# Mutating a minibinder against a Streptomyces beta-lactamase domain

The target was a class A beta-lactamase catalytic domain-containing protein from Streptomyces.

Target sequence: MDNALTRLLEPIRARSGTQVSVAVLEPRTGRRMVYGSQTHITASVAKVNILAALLLRAQREGRSLTPWETSTAASMIQSSDNDSAGALWQRIGGGPGLSAANKVLGLTSTQAGPGTHWGLTRTTAADQLALLKTVFAGRSPLGEASRHLIQTFMGRIDTDQDWGISAEGSRWQLKNGWLQRSQSQRWTINSMGRVEAHGSTFYVVVLSHGSPSMAHGISTVERAARTAVHALRSTAPPVSPILH

Starting binder sequence: MLTERERAERLIEELERDVAEAERRSAEQGGPSVGDFLSPGQDPLYKLLLRGRKLKKKYPGFAPRANAVLREIIAILVKYHGVPEEQLRDWLE

In silico complex, binder last:
Amino acid sequence: MDNALTRLLEPIRARSGTQVSVAVLEPRTGRRMVYGSQTHITASVAKVNILAALLLRAQREGRSLTPWETSTAASMIQSSDNDSAGALWQRIGGGPGLSAANKVLGLTSTQAGPGTHWGLTRTTAADQLALLKTVFAGRSPLGEASRHLIQTFMGRIDTDQDWGISAEGSRWQLKNGWLQRSQSQRWTINSMGRVEAHGSTFYVVVLSHGSPSMAHGISTVERAARTAVHALRSTAPPVSPILH
Amino acid sequence: MLTERERAERLIEELERDVAEAERRSAEQGGPSVGDFLSPGQDPLYKLLLRGRKLKKKYPGFAPRANAVLREIIAILVKYHGVPEEQLRDWLE
Repeated sequence: MDNALTRLLEPIRARSGTQVSVAVLEPRTGRRMVYGSQTHITASVAKVNILAALLLRAQREGRSLTPWETSTAASMIQSSDNDSAGALWQRIGGGPGLSAANKVLGLTSTQAGPGTHWGLTRTTAADQLALLKTVFAGRSPLGEASRHLIQTFMGRIDTDQDWGISAEGSRWQLKNGWLQRSQSQRWTINSMGRVEAHGSTFYVVVLSHGSPSMAHGISTVERAARTAVHALRSTAPPVSPILH
Repeated sequence: MLTERERAERLIEELERDVAEAERRSAEQGGPSVGDFLSPGQDPLYKLLLRGRKLKKKYPGFAPRANAVLREIIAILVKYHGVPEEQLRDWLE
């Protein structure tokens, strides 16, 4: 494996036992790297998947979101409101509804959480990168209005929740997730979205679990995001074929 | 420059007020119940920790005052919510 990301991320993992998975894509060039194939609990990053599922449902029904759905989705994304997530989880049909949407979204390694536990959805960095492509790229099962709505909400995160992949860039649309397991007291800390950095745009996913504290997990995620963008920028420049 | 210092002072004073209110609520109500998948401190008290961390990073000249506020929040979590202090030390780094 000659992935530069693997060499740069190994010291982060080894120091604390924190397990990290990373995916990064530069859409302008198509350059892409993935580190780690294990699943992680989504915690609140599942809220992007829930909103995408809700929007797919509305598209199939030939309608826009209702005012209640729109305001509930805004709270769910911008404030990471858990009651809003529970309500929209029910609206999409729970785990079966999420799973059906994910087939359309191309998420092949994401397993919906049981019952009402949307935050126990398990995913991979590669799957969350695929989700980000449906949100931000022009070629998507989500229509333009739907993509614009998700992007708008992800750009308006409450100011006490805008840590993570934002550490690398000047403008961002993101969603973070955090969860402490009661048995182990260890933290899942996730951050994903789109950032502008170094004159370009990057889609970045960092999933992690096993951190000994929330502050440690956040710092690990921020370092991993910076490392991912650096590693991608350090690869050979893209060949510039006229007809890509 | 003066605008940035005034902004930092306003944000820190607001955080100090919110921490004082959080202490009163914790003393009156006790800590919230621990769920299998959510920490009892995740929303209100951990949001205060995140605000303090952000202020410290954005305004390094205010790091001693931000750390003083972070220590107050840590004390609330330890005293009223049973969070082990060793899990909270990293906030001061």

All structures, and all effects of mutations on binding, were computed rather than measured.

## Trial 1: L50M+D90Q

L50M+D90Q was predicted to weaken binding greatly. In the binder, Leu50 had packed from helix 2 against target Trp163 and Met214, while Asp90 in helix 4 had hydrogen-bonded to target Ser213. The variant could not be placed reliably, perhaps because these sites were sensitive to side-chain shape.

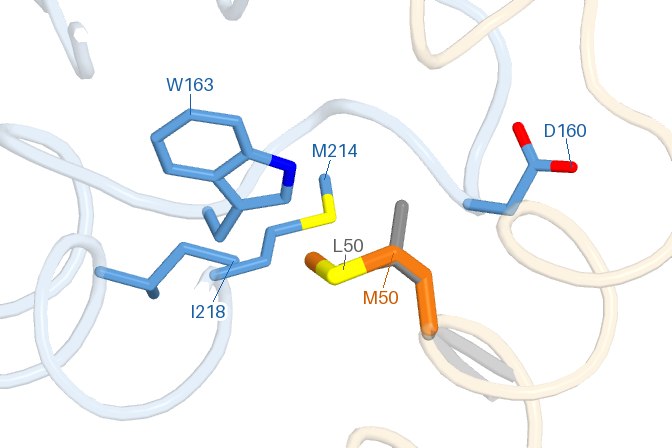
L50M laid onto the parent pose near target Asp160, Trp163, Met214 and Ile218, with old side chains gray, new ones orange and target residues blue. Each close-up shows one of several predicted models, with close polar atoms joined by dashes; the discussion ignores those that don't recur across predictions.

## Trial 2: K57N+D90E

Predicted binding fell sharply with K57N+D90E. Glu90 kept the hydrogen bond to target Ser213 and also reached His216, but neutral Asn57 in helix 2 lost lysine's salt bridge to target Glu222. Binder Lys47 also left target Asp160, and a new salt bridge from binder Asp36 to target Arg181 apparently did not compensate.

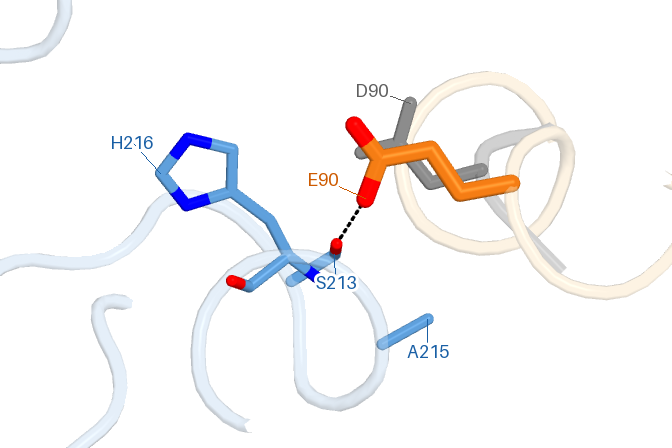
D90E with target Ser213, Ala215 and His216.

## Trial 3: S39D+K54Y

S39D+K54Y was expected to weaken binding severely. Loop residue Asp39 gained a hydrogen bond to target Asn82, but the binder shifted and Gln87 lost its bond to target Gln180. In helix 2, Lys54 had hydrogen-bonded to the backbone of target Thr159 and paired with Asp162, whereas uncharged Tyr54 merely rested against Thr159.

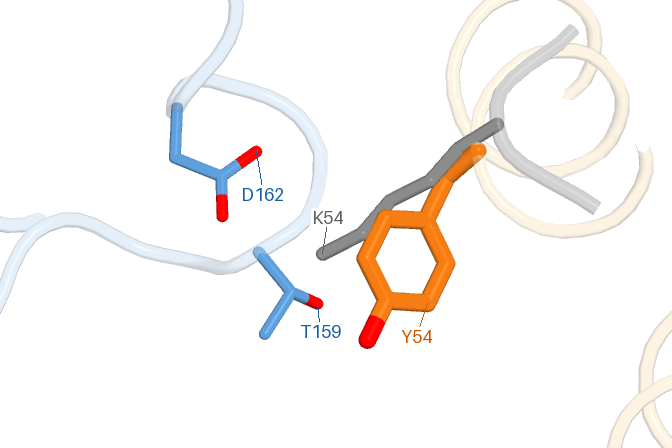
K54Y with target Thr159 and Asp162.

## Trial 4: R53K+W91V

A large predicted loss of binding followed R53K+W91V, which had no dependable pose. Arg53 in helix 2 had formed a salt bridge with target Glu222, and Trp91 in helix 4 had covered target Met214 and Ala215. Lysine preserved the charge with less reach, while valine offered far less nonpolar surface; either could have mattered.

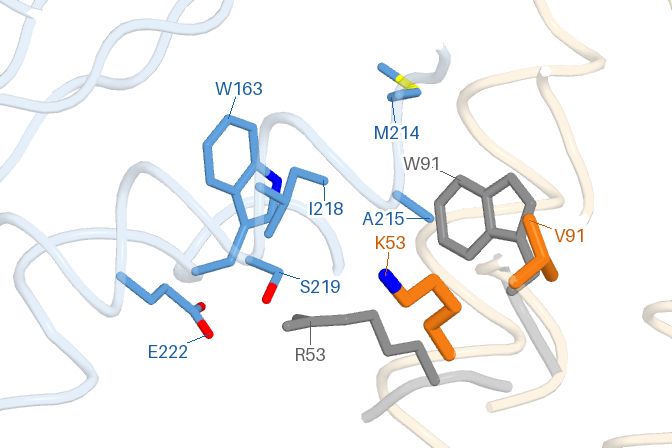
R53K+W91V with target Trp163, Met214, Ala215, Ile218, Ser219 and Glu222.

## Trial 5: L38M+K57E

L38M+K57E was predicted to weaken binding. Met38 made a new contact from the loop to target Trp187, and polar contacts formed elsewhere. However, Glu57 could not pair with the like-charged target Glu222, and binder Lys54 lost its hydrogen bond to target Thr159, losses that may have outweighed the gains.

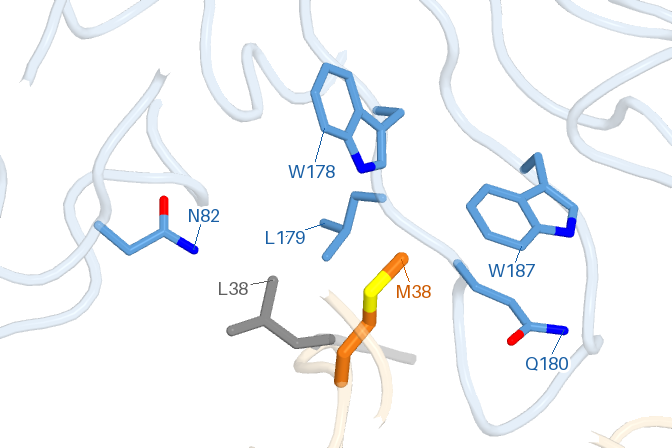
L38M with target Asn82, Trp178, Leu179, Gln180 and Trp187.

## Trial 6: D36L+F37L

D36L+F37L was predicted to strengthen binding, and the variant became the parent sequence. In the binder's loop, Asp36 had grazed target Gln180 and Phe37 had lain against target Leu120 and Leu179. Neither leucine made a lasting contact, and in the shifted pose binder Tyr46 left target Trp187. The contacts did not explain the gain.

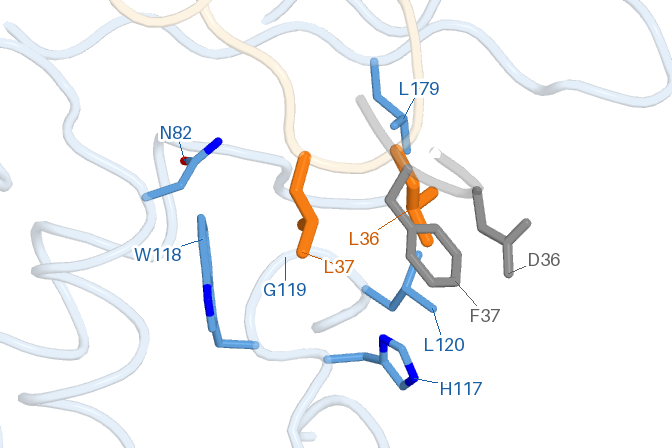
D36L+F37L, with the old binder laid onto the new pose, near target Asn82, His117, Trp118, Gly119, Leu120 and Leu179.

## Trial 7: L50A+D90W

With L50A+D90W, modelled binding weakened drastically and no reliable pose emerged. Alanine removed most of the side chain that had met target Met214, while tryptophan put a bulky ring where a small carboxylate had bonded to target Ser213. A gap at one site and crowding at the other were plausible causes.

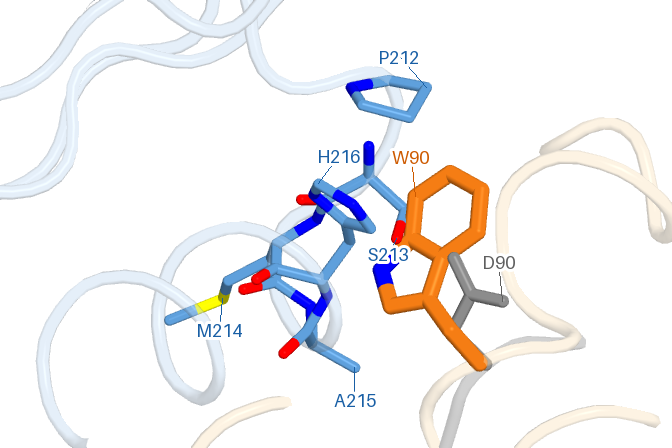
D90W laid onto the parent pose near target Pro212, Ser213, Met214, Ala215 and His216.

## Trial 8: V34I+L37N

V34I+L37N left predicted binding essentially unchanged and was not kept. Neither loop position held a steady contact with the target before or after, which may explain why even a switch from nonpolar to polar was tolerated.

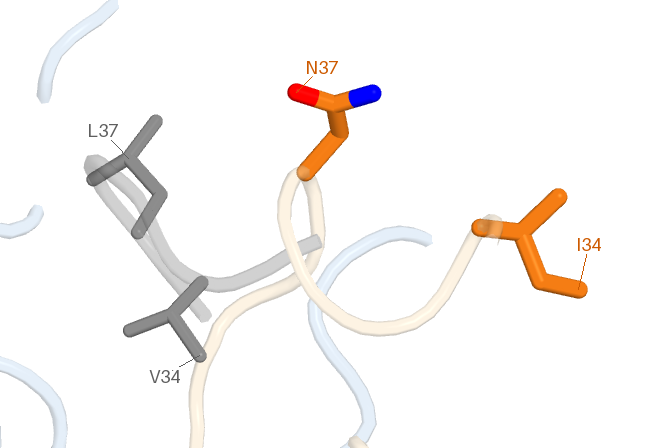
V34I+L37N, with the old binder laid onto the new pose and no target residue near enough to draw.

## Trial 9: L50V+Q87R

L50V+Q87R was predicted to weaken binding markedly, leaving the pose uncertain. Valine shortened the side chain facing target Met214. In helix 4, Gln87 had hydrogen-bonded to target Gln180 and Gln185; its amide could both donate and accept, a versatility that the longer, charged arginine lacked.

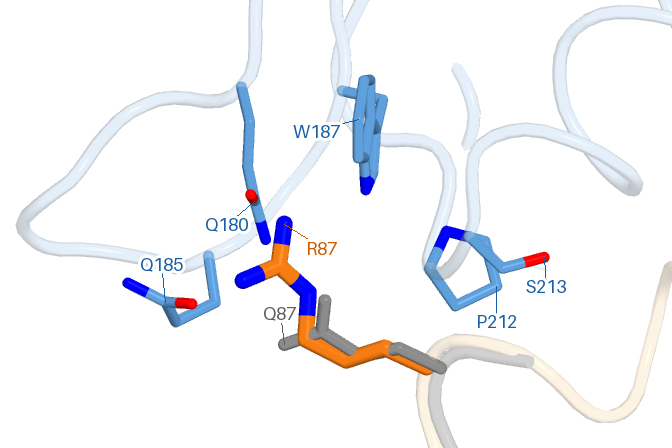
Q87R laid onto the parent pose near target Gln180, Gln185, Trp187, Pro212 and Ser213.

## Trial 10: K47Q+K57T

Computed binding dropped steeply with K47Q+K57T. Gln47 in helix 2 still touched target Asp160, and binder Tyr46 regained target Trp187. Thr57 lost the salt bridge to target Glu222, though it also removed a like-charge approach to Arg226. Less positive charge facing the acidic residues probably contributed.

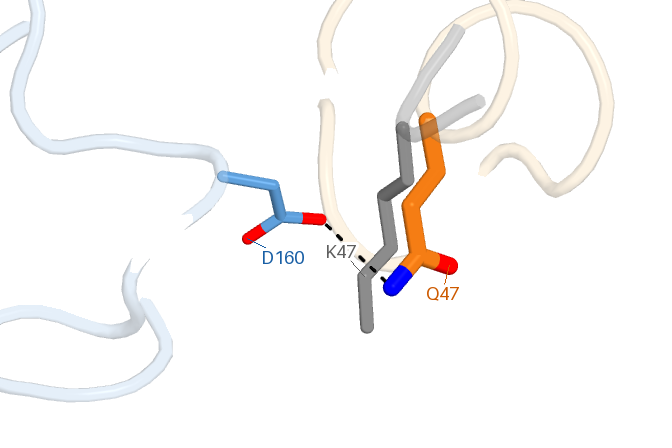
K47Q with target Asp160.

## Trial 11: Q87Y+W91V

Q87Y+W91V was expected to weaken binding greatly, and its placement was unresolved. Tyrosine replaced the amide that had bonded to target Gln180 and Gln185, while valine removed the broad ring over target Met214 and Ala215. Helix 4 may thus have lost both polar and nonpolar support.

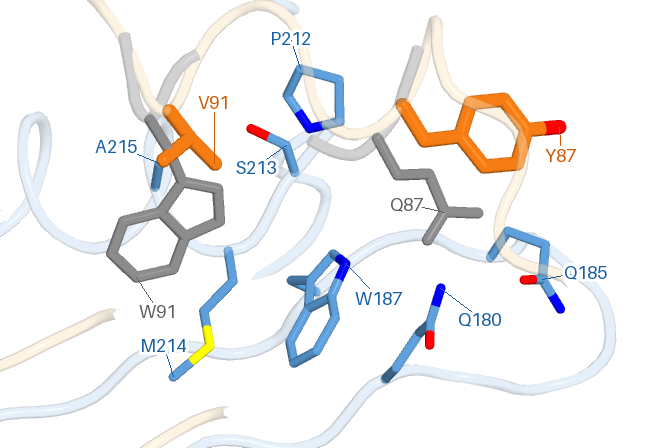
Q87Y+W91V laid onto the parent pose near target Gln180, Gln185, Trp187, Pro212, Ser213, Met214 and Ala215.

## Trial 12: L36D+W91Y

For L36D+W91Y, the prediction was much weaker binding, without a trustworthy pose. Leu36 had no steady target contact, but restoring aspartate undid part of an earlier favorable pair. Tyr91 was aromatic yet smaller and more polar than tryptophan, and perhaps covered target Met214 and Ala215 less well.

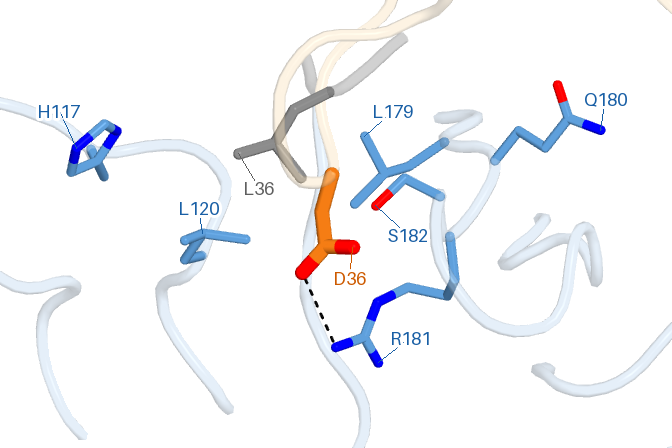
L36D with target His117, Leu120, Leu179, Gln180, Arg181 and Ser182.

## Trial 13: L37V+Q87M

L37V+Q87M was predicted to weaken binding substantially and gave no credible pose. Leu37 had no lasting contact to lose. Methionine resembled glutamine in size but could not reproduce its hydrogen bonds to target Gln180 and Gln185, making position 87 the likelier, though unproven, cause.

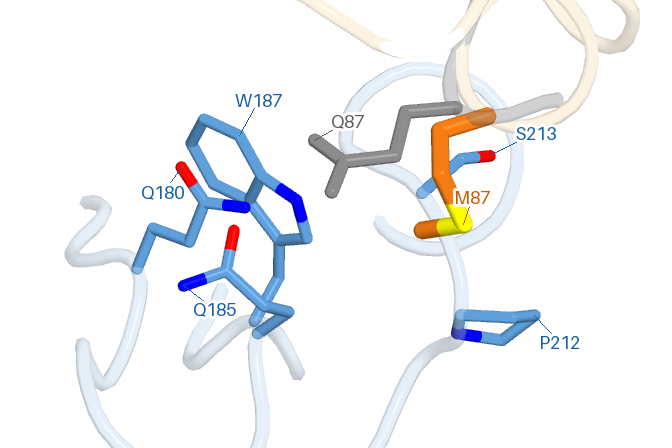
Q87M laid onto the parent pose near target Gln180, Gln185, Trp187, Pro212 and Ser213.

## Trial 14: G41H+L50F

G41H+L50F weakened predicted binding. Where the loop's glycine had only brushed target Gln161 and Trp178, His41 packed against both and bonded to the Ser80 backbone. Phe50 extended beyond target Met214 to Asp160, Trp163 and Ile218. The added bulk may have displaced the binder: the pose shifted, and its Lys47, Gln87 and Trp91 lost target Asp160, Gln185 and Met214, respectively.

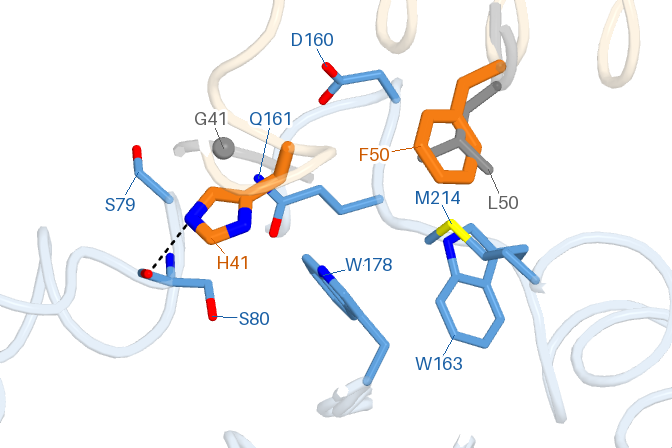
G41H+L50F with target Ser79, Ser80, Asp160, Gln161, Trp163, Trp178 and Met214.

## Trial 15: V34S+L38Q

Binding was predicted to strengthen with V34S+L38Q, which was carried into the parent sequence. Neither loop position steadily touched the target before or after, but binder Tyr46 recovered its packing against target Trp187. The polar side chains may have suited the loop better, although that contact had also returned in trial 10 and could not alone explain the gain.

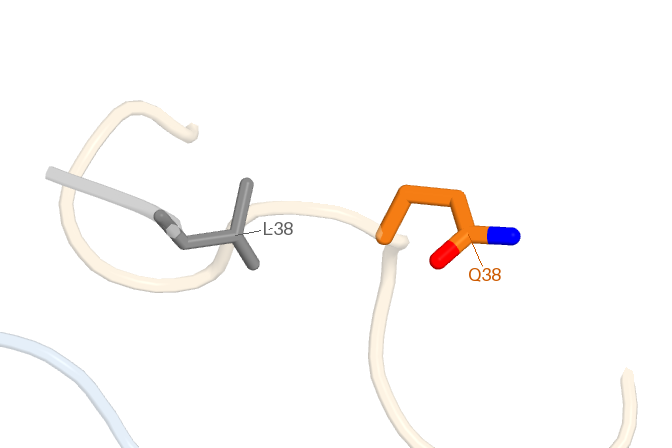
L38Q, with the old binder laid onto the new pose and no target residue near enough to draw.

## Trial 16: L50E+R51K

L50E+R51K brought a large predicted weakening and no reliable placement. Glutamate put a charge where leucine had packed against nonpolar target Met214, probably a poor match. Lysine kept the charge of neighboring Arg51, which had only skimmed target Asp160.

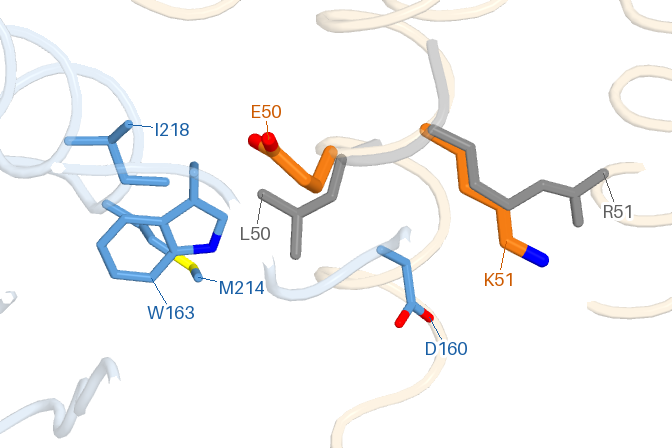
L50E+R51K with target Asp160, Trp163, Met214 and Ile218.

## Trial 17: K47E+K54L

K47E+K54L was predicted to weaken binding heavily, with no convincing pose. Glutamate introduced a negative charge where Lys47 had met target Asp160. Leucine could supply neither the salt bridge from position 54 to target Asp162 nor its hydrogen bond to the Thr159 backbone. Both mutations likely mismatched this acidic loop.

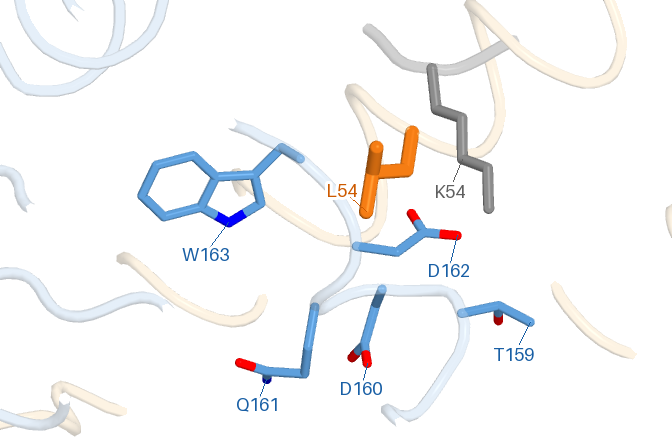
K54L with target Thr159, Asp160, Gln161, Asp162 and Trp163.

## What this target wants from a binder

The best design carried V34S+D36L+F37L+L38Q. It had a confidently modelled interface and was predicted to bind far more strongly than the starting binder.

Final binder sequence: MLTERERAERLIEELERDVAEAERRSAEQGGPSSGLLQSPGQDPLYKLLLRGRKLKKKYPGFAPRANAVLREIIAILVKYHGVPEEQLRDWLE

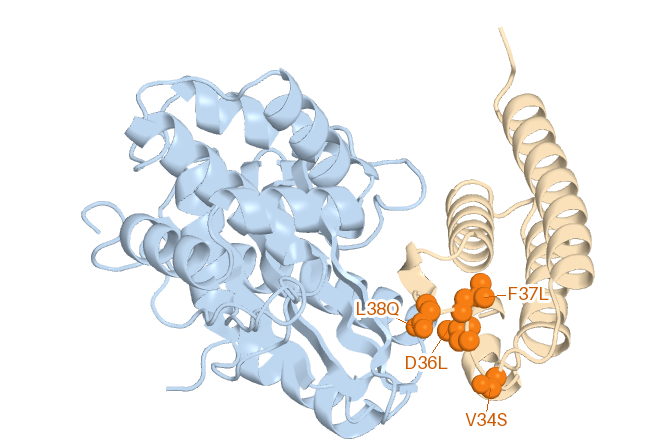
The final complex, with the target pale blue, the binder pale orange and the mutated side chains as orange spheres.

Because mutations came in pairs, preferences at single positions remained inferences. The predictions favored a nonpolar center around target Met214, formed by binder Tyr46, a medium-sized Leu50 and a broad Trp91. Tyr46 also met target Trp187, as did binder Pro40, while the backbone of binder Gly41 hydrogen-bonded to target Trp178.

Around this center, they favored positive side chains on helix 2: Lys47 by target Asp160, Lys54 by Thr159 and Asp162, and Arg53 by Glu222. Every variant replacing Lys57 also fared worse, although its salt bridge was not among the final contacts. On helix 4, they favored the Gln87 amide for target Gln180 and the short Asp90 carboxylate for Ser213.

The predictions argued against removing those charges, reshaping Leu50, shrinking Trp91 or trading established hydrogen bonds for extra contacts. The predicted gains came from binder loop positions 34 and 36 to 38, where the favored side chains made no steady contact with the target.